Engineer: What is the target, and where is the site?

Analyst: It is a Candidatus Jettenia protein containing a sigma factor 70 region 4 type 2 domain. The site is mostly helical, a hydrophobic surface bordered by charged side chains. Every structure here is computed, and each change in binding is a model's judgment of the interface, with nothing measured.

Engineer: The target sequence is: MLHDGLKTYTIIKETNKSFDEIKGERGILRQIAMDLLCRVGGLSGTEIGEMMGVDYSTVSQRRKRLREKLKNDNHIAQIIKRVEVDLSTINI

The starting minibinder, our first reference, is: SSFLKLSRKRRRRIKRKARKLLHPLSQLEKLLKMEDDEDDDDDDDDDDEEGKKAKKAKKKFYKELIEDLKEVIEEILEKMEEAEEED

Computed backbone of the complex, before any changes:
């Protein structure tokens, strides 16, 4: 049906915009990697700061900004959650 | 002395945790390459061409994301190893 096809097209366009945004920002990729290191690798925010050479407050702020971005983009949040699940499953 | 020992011990622990993530990343990267070889199957339903494009775009992004995450973690581990050599 045309109504359902239009909804699907809109979702695809919004997802592609989000992918392009992430590909264009190396800093976002680093923040996602740090978040996975915490969630799957068991690192604390302090340990992340030691890895990256930054203060804990900087780590906390970067994670907060990532959380806000994912809150506004459910498609990217779902993909990152899938990565987390897949990594946890294989790591068993 | 205690401060230095804790720093070295923490660095080893951090490296171990990060390396635990590299193995499944590499396995997932390999699995995604195998799926590319199998993507020529007959699962196309003609009433969902945009859904097929979306599935393909998500798969491509997911594969690229895995490769990039692996590279970022490898870079971090290299920097930590270089710092260790100077100690």
């Amino acid at each position: 049906m045309l109504h359902d096809g239009l909804k699907t097209y809109t979702i695809i366009k919004e997802t592609n915009k989000s992918f392009d945004e992430i590909k264009g920002e190396r800093g976002i990729l680093r923040q996602i990697a740090m978040d996975l290191l915490c969630r799957v690798g068991g690192l604390s925010g302090t340990e992340i700061g030691e890895m990256m050479g930054v203060d804990y407050s900087t780590v906390s702020q970067r994670r907060k900004r990532l959380r806000e971005k994912l809150k506004n983009d459910n498609h990217i949040a779902q993909i990152i959650k899938r990565v987390e699940v897949d990594l946890s499953t294989i790591n068993i | 002395s205690s401060f230095l020992k804790l720093s070295r011990k923490r660095r080893r622990r951090i490296k171990r945790k990060a390396r635990k993530l590299l193995h499944p990343l590499s396995q997932l990267e390999k699995l995604l390459k195998m799926e590319d070889d199998e993507d020529d199957d007959d699962d196309d339903d003609d009433d969902d061409e945009e859904g097929k494009k979306a599935k393909k775009a998500k798969k491509k992004f997911y594969k690229e994301l895995i490769e990039d995450l692996k590279e970022v973690i490898e870079e971090i581990l290299e920097k930590m190893e270089e710092a260790e050599e100077e100690d």

Swaps are always in the binder, and the residues it touches are the target's. Round one puts isoleucine in place of Arg10, which pairs with Glu50, and histidine in place of Tyr62, which touches Ile79, Arg82 and Val83 and hydrogen-bonds to Asp86.

Analyst: That is predicted to weaken binding sharply, leaving no reliable pose. Isoleucine cannot form a salt bridge, and histidine may fall short of Asp86.

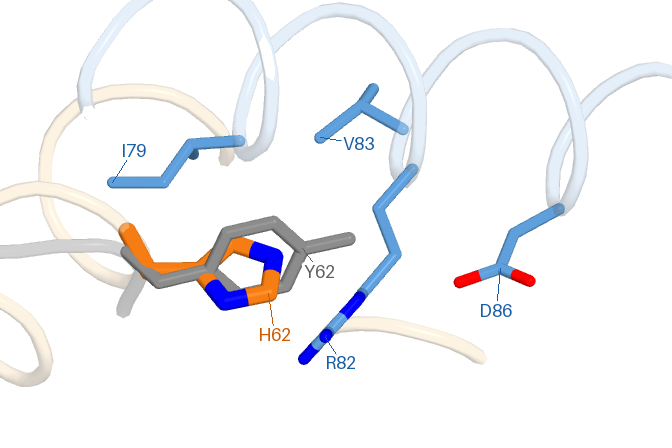
Histidine in place of Tyr62 near Ile79, Arg82, Val83 and Asp86, with the old side chain gray, the new orange and the target blue. The close-ups each come from a single predicted structure, whose polar contacts are dashed; the text follows the consensus of the predictions, so the two can differ.

Engineer: What about phenylalanine in place of Leu28, which touches Asp86 and Ile90, and isoleucine in place of Phe61, which touches target Phe19, Ile22, Ile76 and Ile79?

Analyst: The pair is predicted to destabilize the complex severely. No placement is trustworthy, but branched isoleucine may cover that hydrophobic patch poorly.

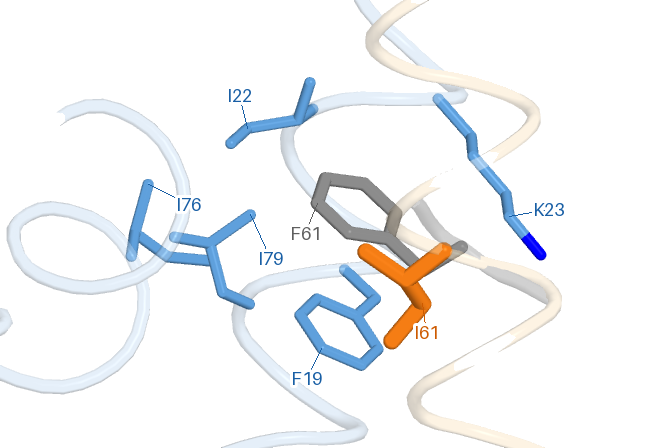
Isoleucine in place of Phe61, overlaid on the earlier pose near Phe19, Ile22 and Ile79.

Engineer: And phenylalanine in place of Glu75, salt-bridged to Arg26, with isoleucine in place of Met80, which touches Met51?

Analyst: Binding is predicted to weaken. The pose shifts, with Phe75 against Met52 and Ile80 against Met51. The new packing may not repay the lost charge pair.

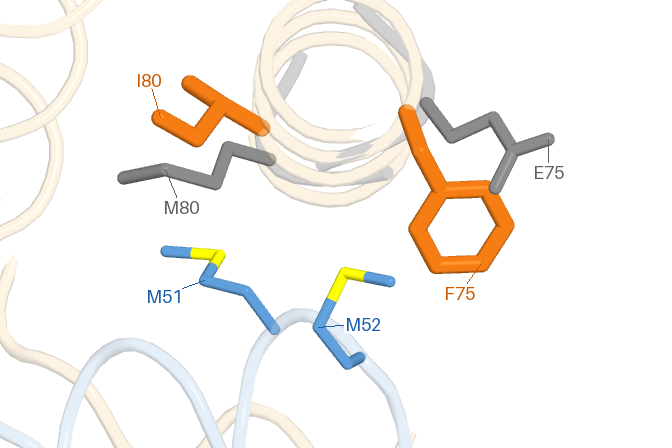
Phenylalanine in place of Glu75 and isoleucine in place of Met80 near Met51 and Met52, with the old binder overlaid on the new pose.

Engineer: Suppose leucine goes in place of both Phe61, on the Phe19 patch, and Glu75, the partner of Arg26.

Analyst: A large destabilization is predicted, and the pose becomes uncertain. Losing a ring and a salt bridge together may be too much.

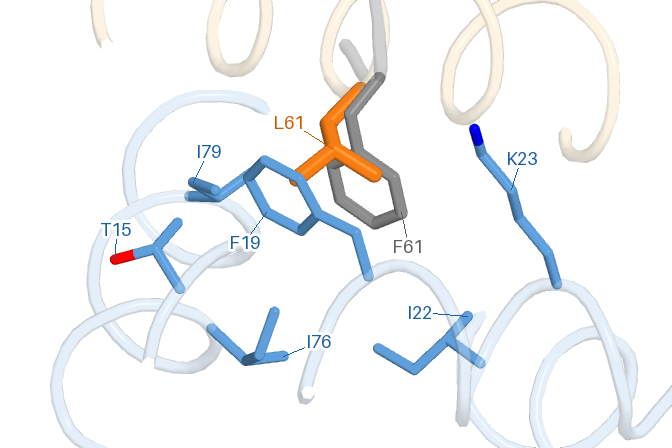
Leucine in place of Phe61, overlaid on the earlier pose near Phe19, Ile22 and Ile79.

Engineer: Binder Lys17 pairs with Glu47, touches Leu43 and hydrogen-bonds to Gly42's backbone, while Lys58 touches Phe19. What about threonine in place of Lys17 and tyrosine in place of Lys58?

Analyst: They are predicted to weaken binding. Thr17 touches Gly41 and Leu43, and Tyr58 meets Ile79. Short, neutral threonine makes neither polar link, a likely cost, although binder Arg13 picks up Gly42.

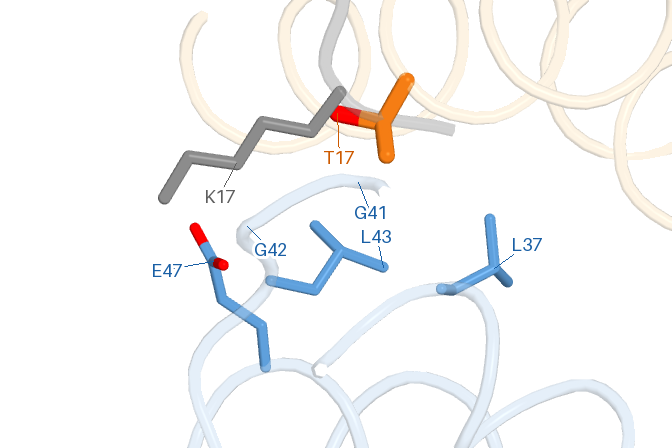
Threonine in place of Lys17 near Gly41, Gly42, Leu43 and Glu47.

Engineer: Next is glutamate in place of Leu28, beside Asp86 and Ile90, and proline in place of Asp68, against Leu29.

Analyst: This is predicted to destabilize the complex greatly, with no dependable pose. Glutamate could repel Asp86, and proline could disrupt the binder's second helix.

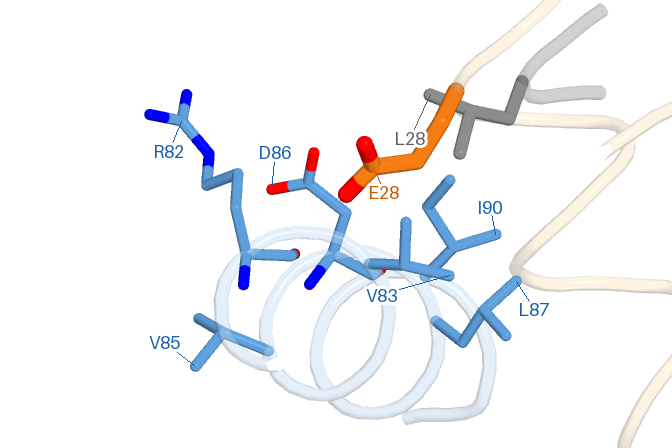
Glutamate in place of Leu28, overlaid on the earlier pose near Asp86, Leu87 and Ile90.

Engineer: How about asparagine in place of Gly51, which grazes Thr8 and Ile12, and lysine in place of Tyr62, Asp86's hydrogen-bond partner?

Analyst: Weaker binding is predicted. Asn51 touches Ile12, and Lys62 pairs with Asp86 while keeping Ile79 and Val83. However, the Arg82 contact and the binder's bridge to Glu50 disappear. The new charge pair may not compensate for the ring.

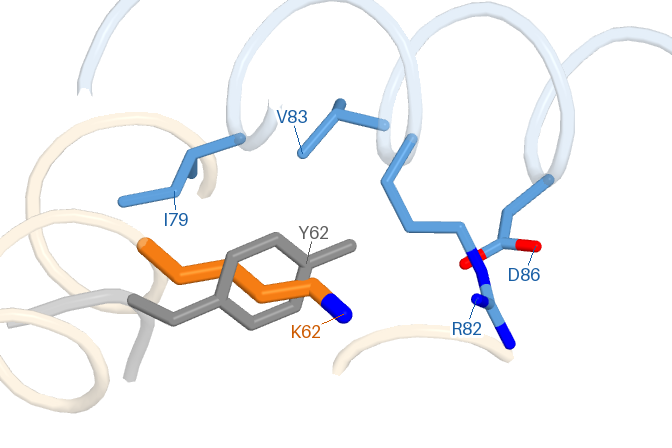
Lysine in place of Tyr62 near Ile79, Arg82, Val83 and Asp86.

Engineer: And alanine in place of Glu64, paired with Lys23, plus leucine in place of Glu71, which brushes Arg26?

Analyst: Predicted binding is essentially unchanged, so the reference stays. Ala64 touches Leu29, and Leu71 finds no lasting partner. The Lys23 bridge seems dispensable here.

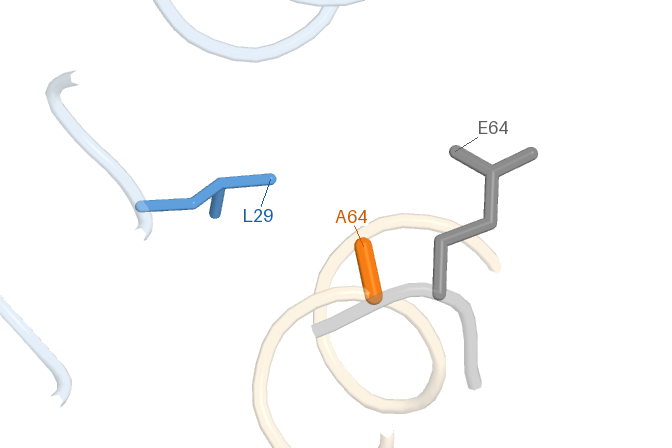
Alanine in place of Glu64 near Leu29, with the old binder overlaid on the new pose.

Engineer: Consider tryptophan in place of Leu69, against Ile32, Ala33 and Leu36, and valine in place of binder Ile76, against Met51 and Met52.

Analyst: Binding is predicted to weaken drastically, without a credible pose. Tryptophan may crowd its spot, while valine offers the methionines less surface.

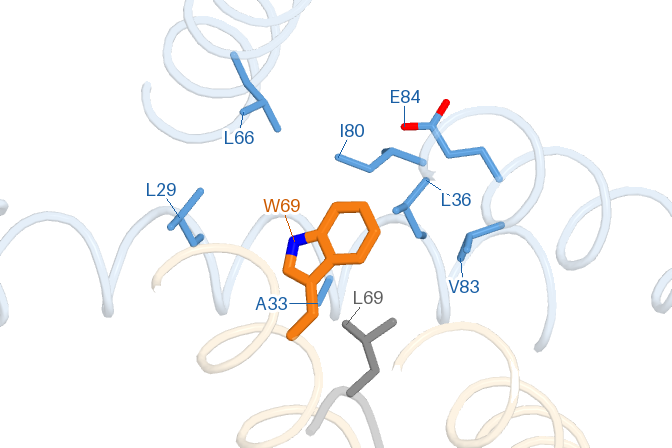
Tryptophan in place of Leu69 near Leu29, Ala33 and Leu36.

Engineer: What about tryptophan in place of Leu21, on Leu36, Leu37, Val40 and Leu87, with glutamine in place of Pro24, on Leu87, Ile90 and Asn91?

Analyst: The complex is predicted to be far less stable, with no settled arrangement. The enclosed leucine site may lack room for tryptophan, though glutamine could contribute.

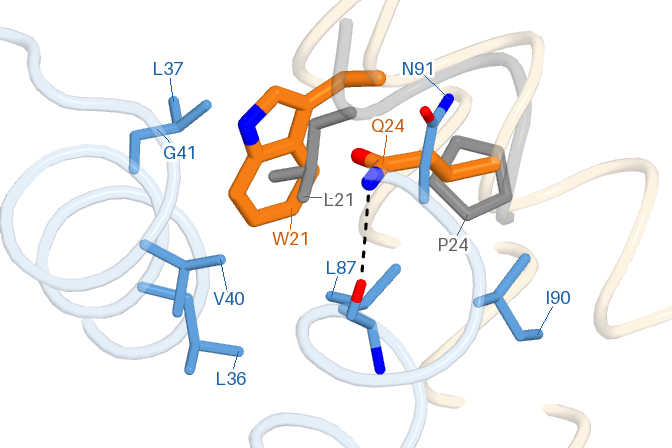
Tryptophan in place of Leu21 and glutamine in place of Pro24 near Leu36, Val40, Leu87 and Ile90.

Engineer: Now take leucine in place of Ala54, which touches Ile12, and phenylalanine in place of binder Ile76, by Met51 and Met52.

Analyst: These are predicted to stabilize the complex, and both enter the reference. Leu54 adds Ile11, while Phe76 keeps the methionines and adds Arg30, Met34 and Leu37. Both probably fill spare hydrophobic space.

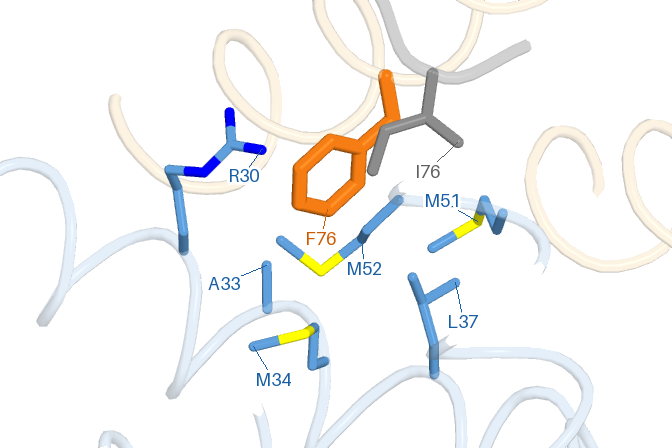
Phenylalanine in place of binder Ile76 among Arg30, Met34, Leu37, Met51 and Met52.

Engineer: And isoleucine in place of Leu25, against Leu87, with methionine in place of Phe61, against target Phe19, Ile76 and Ile79?

Analyst: Little change is predicted, and neither is kept. Ile25 retains Leu87, and Met61 touches Thr15, Asn16, Phe19 and Ile79. Long, flexible methionine can apparently stand in for the ring.

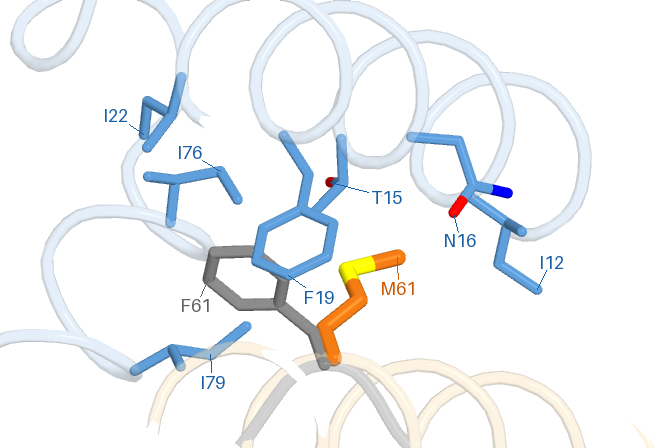
Methionine in place of Phe61 near Thr15, Asn16, Phe19 and Ile79.

Engineer: What of arginine in place of Ala57, which grazes Phe19, and tryptophan in place of Phe76, in the pocket between Arg30 and Met52?

Analyst: The pair is predicted to strengthen binding and joins the reference. Arg57 rests against Phe19, and Trp76 touches Arg30, Ala33, Leu37, Met51 and Met52. The larger ring may fill the pocket better, and arginine suits aromatic neighbors, so either could be responsible.

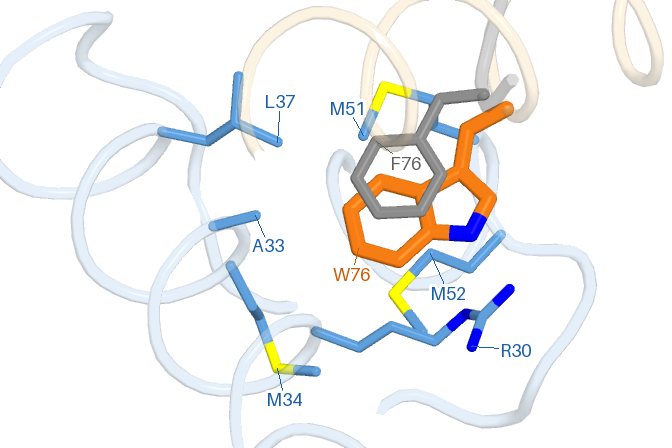
Tryptophan in place of Phe76 among Arg30, Ala33, Leu37, Met51 and Met52.

Engineer: Then there is lysine in place of Pro24, on Leu87, Ile90 and Asn91, and isoleucine in place of Leu65, lightly touching Ile22, Leu29, Ile79 and Val83.

Analyst: Predicted stability holds about level, so the reference stands. Lys24 touches Ile90 and Ile92, and Ile65 meets Ile22. Both presumably preserve enough nonpolar contact.

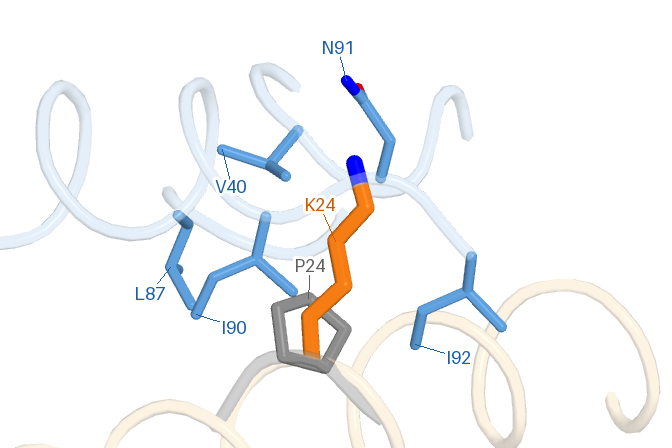
Lysine in place of Pro24 near Leu87, Ile90 and Ile92.

Engineer: How about serine in place of Asp48, a loop residue without a regular partner, and leucine in place of Phe61, now on Phe19, Ile22, Lys23 and Ile79?

Analyst: That is predicted to destabilize the complex. Ser48 stays free, and Leu61 keeps only Phe19 and Ile79. Leucine's shorter reach is the likelier cause.

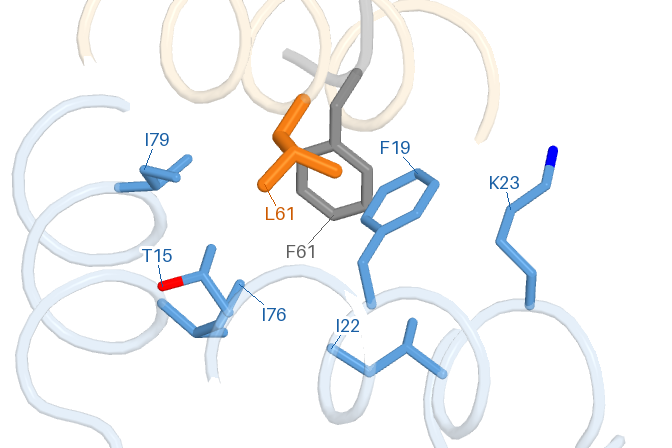
Leucine in place of Phe61 near Phe19, Ile22, Lys23 and Ile79.

Engineer: And isoleucine in place of Trp76, in the methionine pocket, with aspartate in place of Met80, which skims Met51?

Analyst: The prediction is weaker binding. Binder Ile76 keeps the methionines but loses Arg30, Ala33 and Leu37, and Asp80 still only skims Met51. An underfilled pocket probably matters.

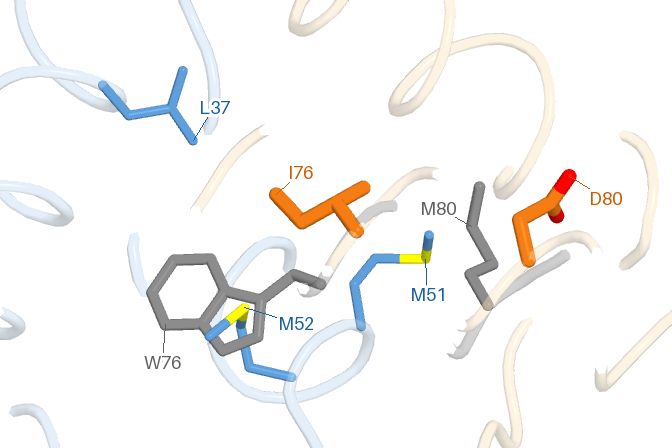
Isoleucine in place of Trp76 and aspartate in place of Met80 near Leu37, Met51 and Met52, with the old binder overlaid on the new pose.

Engineer: What about asparagine in place of both Arg10, paired with Glu50, and Leu65, loosely touching Ile22, Leu29, Ile79 and Val83?

Analyst: Together they are predicted to weaken binding greatly. Asn10 loses hold of the target, and Asn65 brushes Phe19 and Ile79. A broken salt bridge and a polar group in hydrophobic surroundings could both hurt.

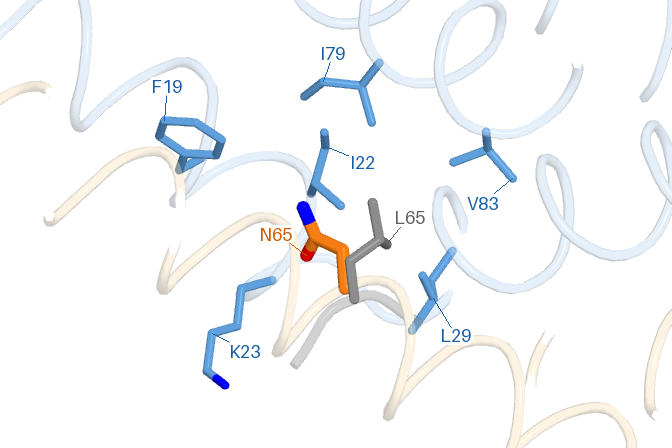
Asparagine in place of Leu65 near Phe19, Ile22, Leu29 and Ile79.

Engineer: Which design comes out best?

Analyst: The one carrying Leu54, Arg57 and Trp76, predicted to bind far more strongly than the start: SSFLKLSRKRRRRIKRKARKLLHPLSQLEKLLKMEDDEDDDDDDDDDDEEGKKLKKRKKKFYKELIEDLKEVIEEWLEKMEEAEEED

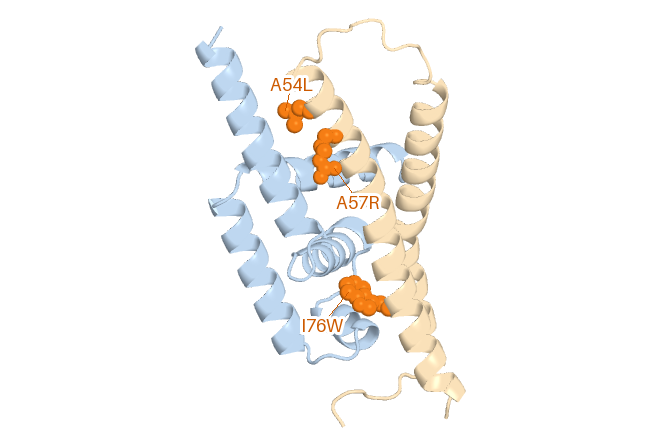
The final complex, with the target pale blue, the binder pale orange and changed side chains as orange spheres.

Engineer: So what does this target want?

Analyst: Swaps come in pairs, so individual roles are inferred. On the binder's second helix, the predictions favor a large aromatic at 76 by target Met51 and Met52, leucine at 54 by Ile12, and arginine at 57 by Phe19. They favor phenylalanine or methionine at 61, tyrosine at 62 facing Asp86, and aliphatic side chains at 65 and 69.

On the first helix, they favor Arg10 and Lys17 opposite target Glu50 and Glu47, with leucines at 21 and 28 on the hydrophobic surface. They argue against removing those positive charges or binder Glu75, shrinking 76, placing leucine or isoleucine at 61 or tryptophan at 21 or 69, and putting acid at 28 or proline at 68.